Designing a minibinder against the RNA polymerase omega subunit

The chosen site on subunit omega of bacterial DNA-directed RNA polymerase posed a problem of mixed chemistry. Its helices presented a largely hydrophobic surface bordered by lysine, arginine and a polar loop, so a binder had to cover the nonpolar side chains while accommodating the charges beside them. Every structure and binding effect described here came from computation, and none was measured.

Target sequence: MVCLDEVTPVIKPTLEELLDQVENKYALVIATAKRARQVKDGSLPMVDIDSANPVTVALEEIATGKIRVEE

Starting binder, 81 residues: MEKEKSPEDEDEVNKDVKRFLRFLFDIKRELRKKKNSGEPENPDTEEQIEEVLEAIKDIADDFKEYTDDEDVTELIALLLE

The predicted pose of the binder on its target:
């Protein structure tokens, strides 16, 4: 059974929350793109959201601390 | 200043996406200016600049498929250029 009516892309983290999770805005951009690419390649999301957008998944993971921003 | 409400709509995702895309656009402009200033500090900085610029394009391309908002579409086009 597919819950299509529950698919609401909600970006919970604000830009301010995202920037608080990183010390470098450039690192935020790189980590977001890198994780989104992993999700597109078939990696399982570490957050439970209804969005199919890999960038949205990556942003939520960064904001909740599920992934570490390295380098 | 704690009272900032937007009872305007139920679809706030586009607003957050637009703010994020503008943030990316500002970074792209900033990095292009840094490149033109002729202030190369080290090779790692140049490599990071190119990586960030490529990441911006990847992010914009992914958002392209998830919006019908004209303002968001315009920002994406600027990021891809």
């Amino acid at each position: 059974m597919v819950c299509l009516d529950e698919v609401t892309p909600v970006i919970k983290p604000t830009l301010e929350e995202l920037l608080d999770q990183v010390e470098n805005k450039y690192a935020l951009v790189i980590a977001t793109a890198k994780r989104a690419r992993q999700v597109k390649d078939g990696s399982l999301p570490m957050v439970d959201i209804d969005s199919a957008n890999p960038v949205t998944v990556a942003l939520e993971e960064i904001a909740t601390g599920k992934i570490r921003v390295e380098e | 200043m704690e009272k900032e409400k937007s009872p305007e709509d139920e679809d706030e995702v586009n607003k957050d996406v637009k703010r994020f895309l503008r943030f990316l656009f500002d970074i792209k402009r900033e990095l292009r200016k840094k490149k033109n200033s002729g202030e190369p500090e080290n090779p790692d900085t140049e490599e990071q600049i190119e990586e960030v610029l490529e990441a911006i394009k990847d992010i914009a391309d992914d958002f392209k498929e998830y919006t019908d908002d004209e303002d968001v579409t315009e920002l994406i086009a600027l990021l891809l250029e």

The binder approached with two helices. From helix 1, F20, F23, L24, I27 and L31 covered a patch that included target L19, Y26, L28, V29 and L59. From helix 2, V52, A55 and I59 lay along target Y26 to A33. Binder E30 and D62 formed salt bridges with target K25 and K40, respectively. Each step mutated the incumbent, the best binder up to that point.

Step 1. The binder bearing F20H + Y66R was predicted to stick to the target less well than the incumbent. In helix 1, F20 had rested against target L59, whereas histidine only grazed target P13, L18 and L59, and the binder shifted. In the loop, R66 still met target N53, as the tyrosine had. A more polar ring at position 20 probably suited the leucines poorly, although the mutations were not separated.

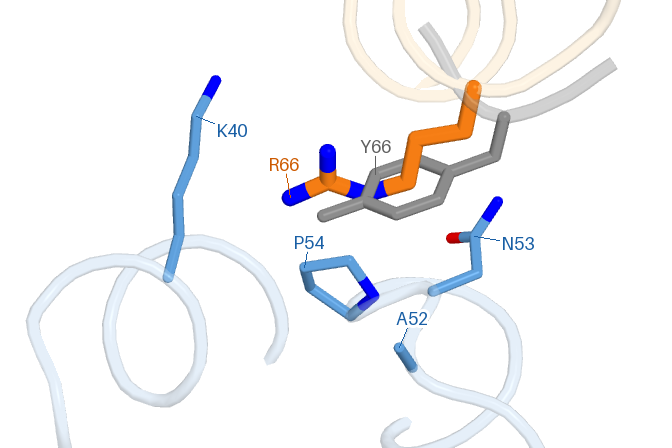
Y66R near target K40, A52, N53 and P54, with the old binder laid onto the new pose; in the close-ups, old side chains are gray, new ones orange and target residues blue. These views use one predicted model apiece and draw its polar contacts as dashes; some don't hold up in repeat predictions, and the text doesn't count them.

Step 2. V13I + E30R + L31P appeared to compromise predicted binding severely, and no reliable complex emerged. All lay in helix 1, where V13 had brushed target P9 to I11, E30 had bonded to target K25 and Y26, and L31 had leaned on that tyrosine. Proline, which cannot donate a helical hydrogen bond, was a plausible culprit.

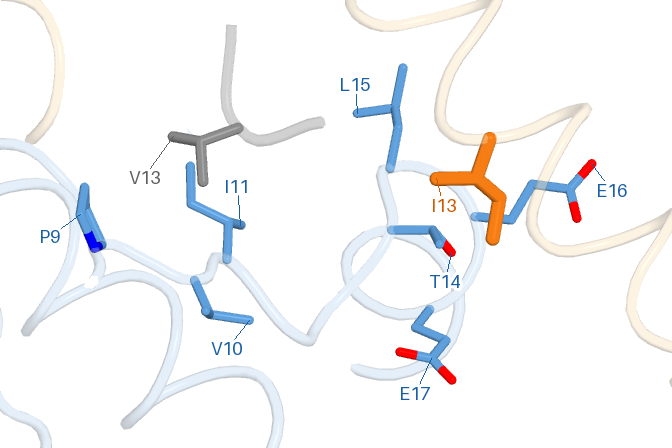
V13I near target P9 to I11 and T14 to E17, with the variant laid onto the earlier pose.

Step 3. The A55Y + D58Y + I59M variant was computed to bind less favorably than the incumbent. Along helix 2, Y55 traded alanine's contact with target V29 for I30, A33 and K34. Y58 reached target R37 from a previously unengaged position, and M59 added target V29 to isoleucine's partners, T32, A33 and V55. The extra bulk may have hindered close seating, since binder D62 lost touch with target V55.

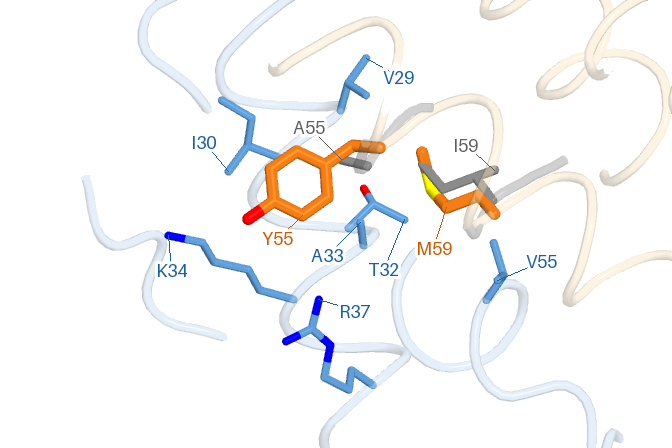
I59M and A55Y among target V29, I30, T32, A33, K34, R37 and V55.

Step 4. With Q48Y + A55N, the binder was expected to hold about as well as the incumbent, which stayed in place. Q48 in helix 2 had lacked a stable partner, but tyrosine reached target Y26 and I30. N55 moved from target V29 to I30 and A33. An aromatic gain may have offset the cost of an amide on a nonpolar surface, or both may have mattered little.

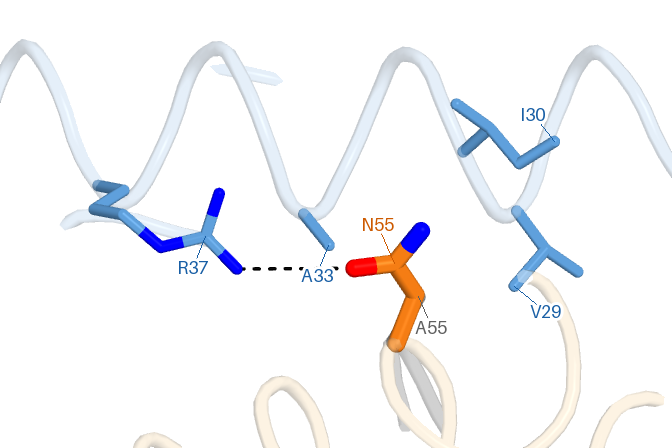
A55N beside target V29, I30, A33 and R37.

Step 5. V13A + V52A + I59V appeared to weaken computed binding. Each side chain shrank: A13 lost its glancing contacts, A52 gave up target V29, and V59 gave up target T32. The hydrogen bond from binder E30 to target Y26 also disappeared. Helix 2 probably now underfilled the hydrophobic surface.

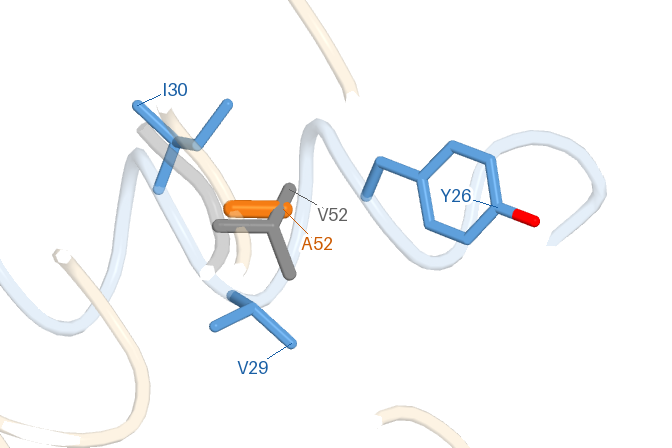
V52A facing target Y26, V29 and I30.

Step 6. The E30K + F63A variant was predicted to bind more favorably and became the incumbent. K30 surrendered the salt bridge and hydrogen bond and placed a positive charge near target K25. In helix 2, F63 had pressed against target V55, while alanine only skimmed target N53 and V55. Neither local change explained the gain, but the binder resettled, bringing its D16 onto target L15 and its R19 onto target L15 and L19, while a few other contacts lapsed. Removing the ring may have allowed that fit, though neither mutation was tested alone.

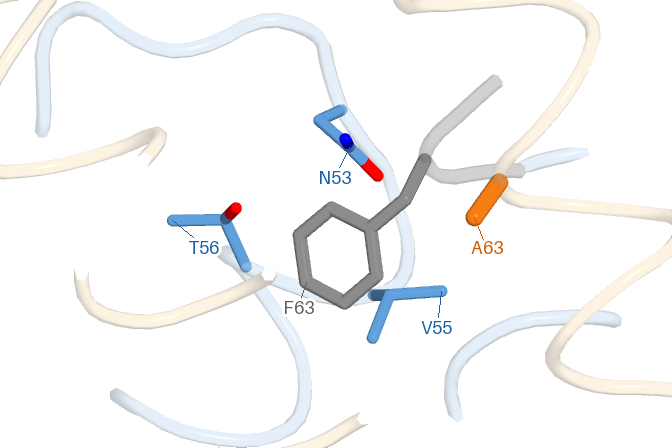
F63A beside target N53, V55 and T56.

Step 7. The binder carrying D9G + D62N was predicted to stick as well as the incumbent and was not retained. Position 9 had no lasting target contact in either form. D62 in helix 2 had by now formed salt bridges with target R37 and K40, while asparagine hydrogen-bonded to K40. The charge seemed dispensable, perhaps because water competes for exposed ion pairs.

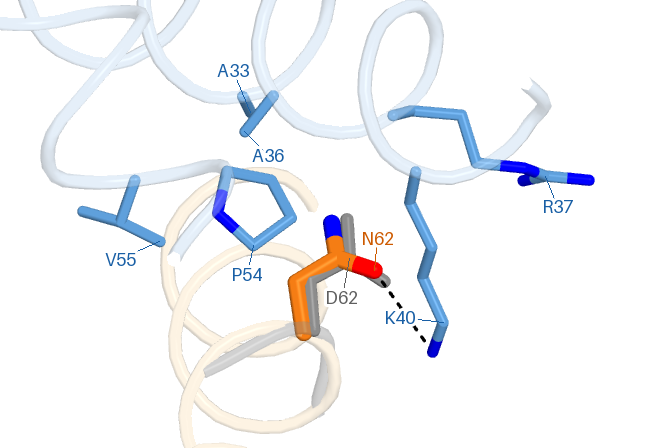
D62N near target A33, A36, R37, K40, P54 and V55.

Step 8. E51N + I59D appeared highly damaging to predicted binding, leaving no trustworthy model of the complex. In helix 2, E51 had lain against target I30, and I59 had nestled among target T32, A33 and V55. Burying a carboxylate in that mostly nonpolar hollow was the likelier problem.

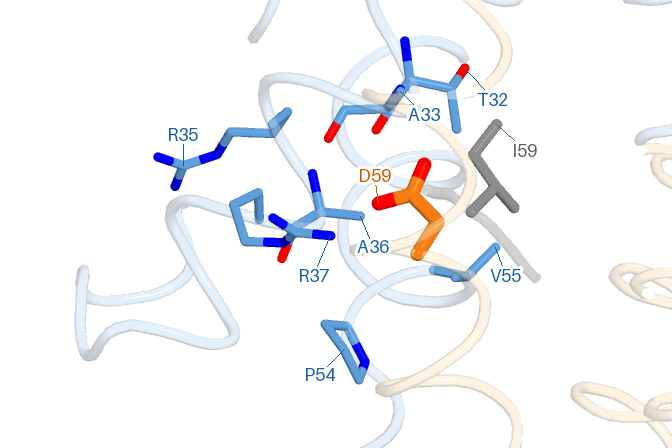
I59D near target T32, A33, R35 to R37, P54 and V55, with the variant laid onto the earlier pose.

Step 9. In simulations, the E51K + V52T + D61E variant was predicted to bind far less favorably than the incumbent. Helix 2 was displaced: K51 left target I30 and just reached target E16, while T52 left target Y26 and I30 for faint contact with V10 and I11. E61 lost aspartate's marginal contact with target R37 and K40. The charge reversal, or a hydroxyl in a hydrophobic seat, could have dislodged the helix.

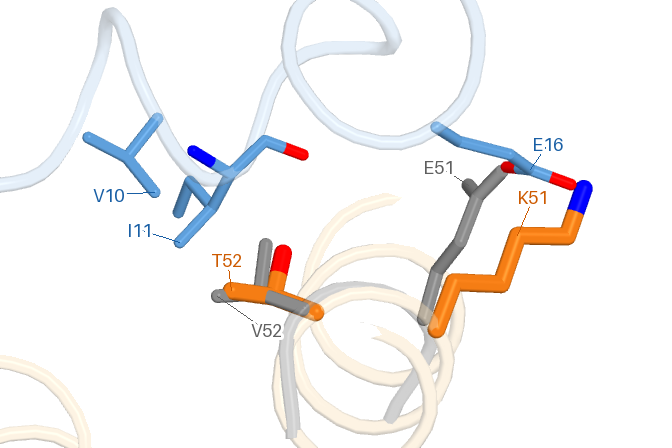
V52T and E51K near target V10, I11 and E16, with the old binder laid onto the new pose.

Step 10. With D62L + A63T, the binder was expected to match the incumbent, which remained. Leucine replaced the salt bridges with nonpolar contact against target A36, R37 and K40, and T63 skimmed target N53 and V55 as alanine had. The methylene stems of arginine and lysine presumably offered an acceptable alternative to their charged tips.

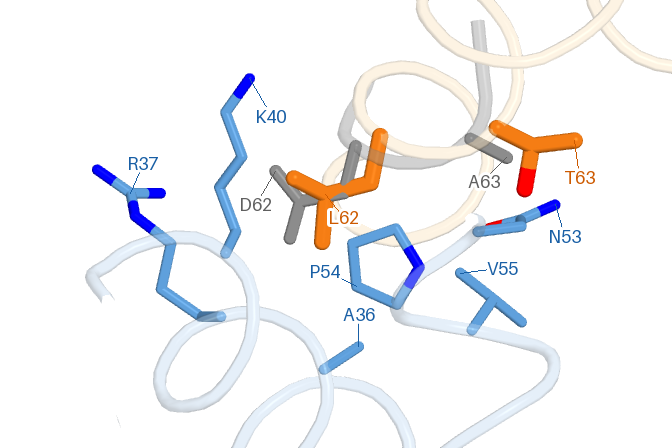
D62L and A63T near target A36, R37, K40 and N53 to V55.

Step 11. F20V + L31S + E65I appeared to undermine predicted binding badly, and the binder could not be placed with confidence. F20 had spanned target L19, T32, V55 and L59, L31 had covered target Y26, and E65 in the loop had paired with target K40. Shrinking both helix 1 side chains probably removed too much hydrophobic contact, and the lost ion pair may have contributed.

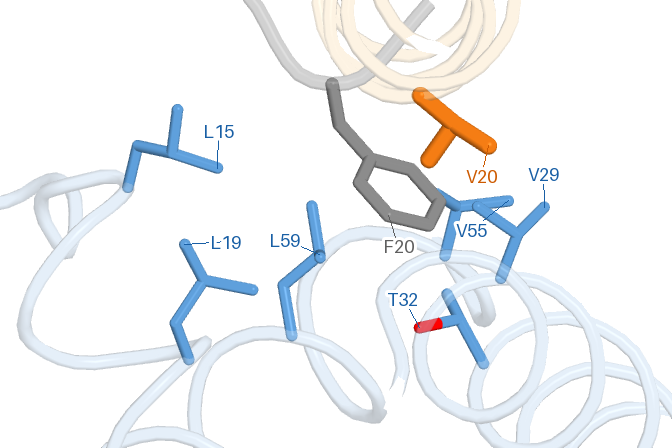
F20V among target L15, L19, V29, T32, V55 and L59.

Step 12. The K5M + V13E + Q48Y variant was computed to bind more favorably and took over as incumbent. In the N-terminal loop, methionine settled against target D50 and S51, where lysine had found no regular partner. V13 had come to touch target T56; glutamate kept that contact and hydrogen-bonded to target S51 and T56, a natural match for their hydroxyls. Y48 extended glutamine's contact with target Y26 to I30. Any of these could have helped, and Q48Y had also been part of the neutral step 4.

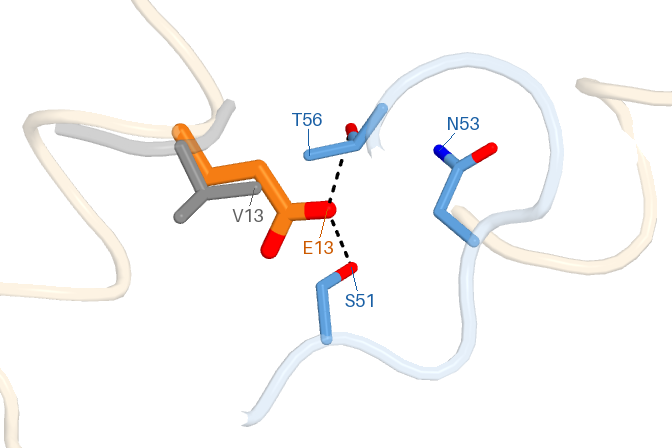
V13E beside target S51, N53 and T56.

Step 13. The binder bearing E13N + R19K was predicted to stick less well than the incumbent. N13 still touched target S51 and T56 but without the hydrogen bonds. K19, also in helix 1, preserved arginine's salt bridge to target E16 but lost its packing against target L15, E16 and L19. These conservative mutations apparently sacrificed useful reach and shape.

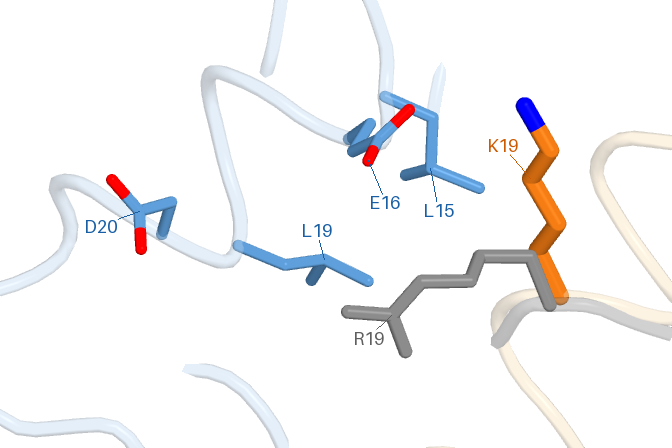
R19K near target L15, E16, L19 and D20.

Step 14. L31A + V52L + D62Y appeared to reduce computed binding. A31 scarcely reached target Y26, and L52 kept that ring but exchanged target I30 for V29. Y62 lay against target A36, R37 and K40 without salt bridges, and binder D58 lost its own bridge to target R37. Since position 62 had tolerated neutral residues, suspicion fell on tyrosine's bulk or the altered cover around target Y26.

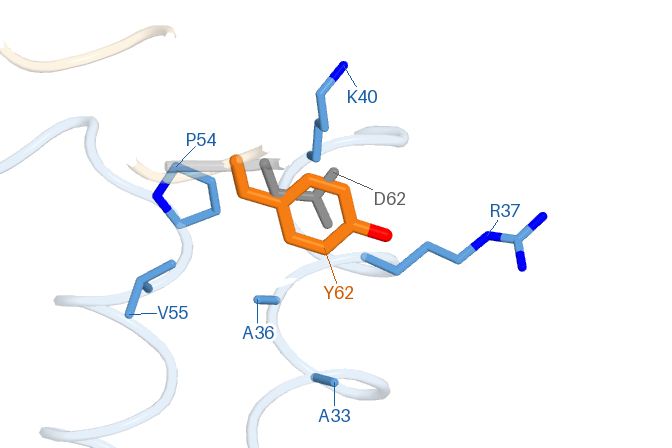
D62Y near target A33, A36, R37, K40, P54 and V55.

Step 15. In simulations, the L31R + D58E variant was predicted to bind much less favorably than the incumbent. E58 kept aspartate's salt bridge to target R37, but R31 abandoned target Y26. Binder R19, I27 and D62 also lost packing against target E16, K25 and R37, respectively. Losing the leucine seemed the likelier cause, consistent with every other variant at position 31, although none isolated it.

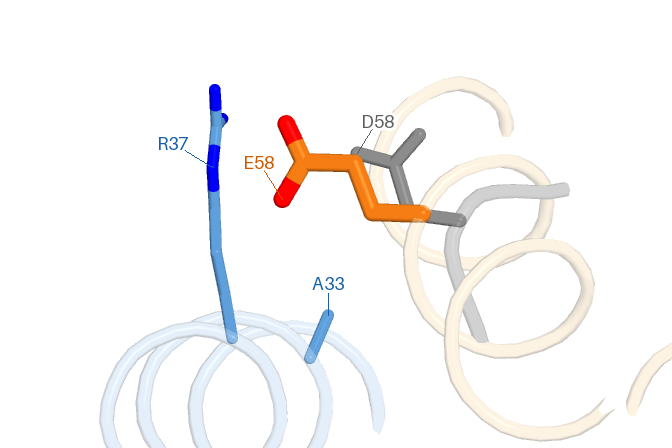
D58E beside target A33 and R37.

Step 16. With Y48F + E51D + D62E, the binder was expected to hold less well than the incumbent. F48 retained tyrosine's contacts with target Y26 and I30. The shorter D51 no longer reached target I30, and the longer E62 kept target K40 but lost R37. Side-chain length seemed to matter even with the charges preserved.

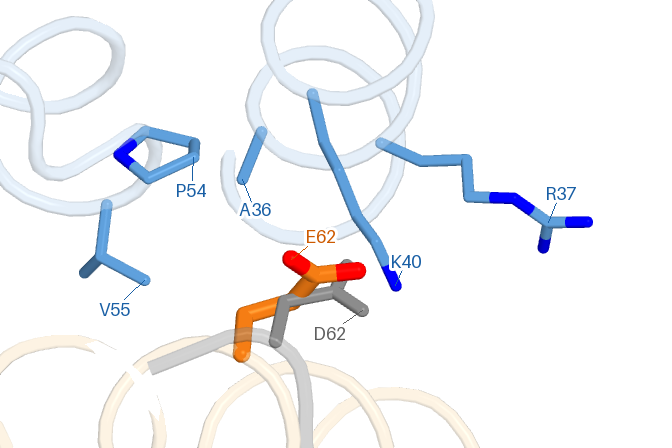
D62E near target A36, R37, K40, P54 and V55.

The best design was therefore the one from step 12, carrying K5M + V13E + E30K + Q48Y + F63A. It was predicted to bind far better than the starting binder, with a confidently modelled interface.

Final sequence: MEKEMSPEDEDEENKDVKRFLRFLFDIKRKLRKKKNSGEPENPDTEEYIEEVLEAIKDIADDAKEYTDDEDVTELIALLLE

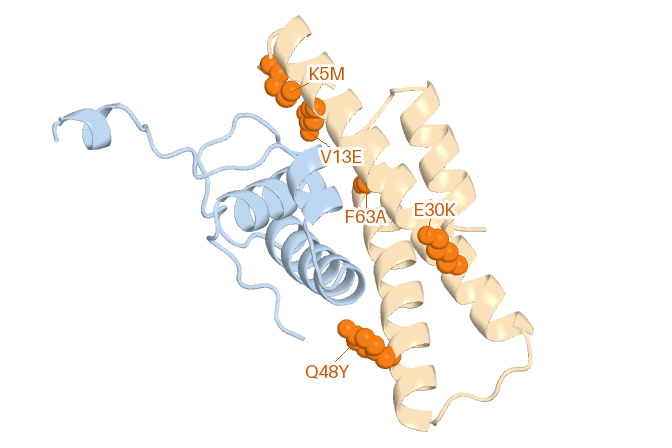
The final complex, with the target pale blue, the binder pale orange and side chains that differ from the start as orange spheres.

Because mutations always came in groups, preferences at single positions remained inferences. The predictions favored a well-fitted hydrophobic center: binder F20 against target L19, T32, V55 and L59, L31 and V52 around target Y26, and I59 against target T32, A33 and V55. Binder F23, L24 and I27 completed that surface but were never varied.

Around it, the models favored glutamate at binder position 13 for the target's hydroxyls, arginine at 19 across target L15, E16 and L19, and glutamate at 51 to reach target I30. Methionine at 5, tyrosine at 48 and a small residue at 63 accompanied the predicted gains, while the original salt bridges from positions 30 and 62 appeared dispensable. The predictions argued against shrinking the central hydrophobic residues or making them polar, putting proline in helix 1, and crowding helix 2 with large side chains.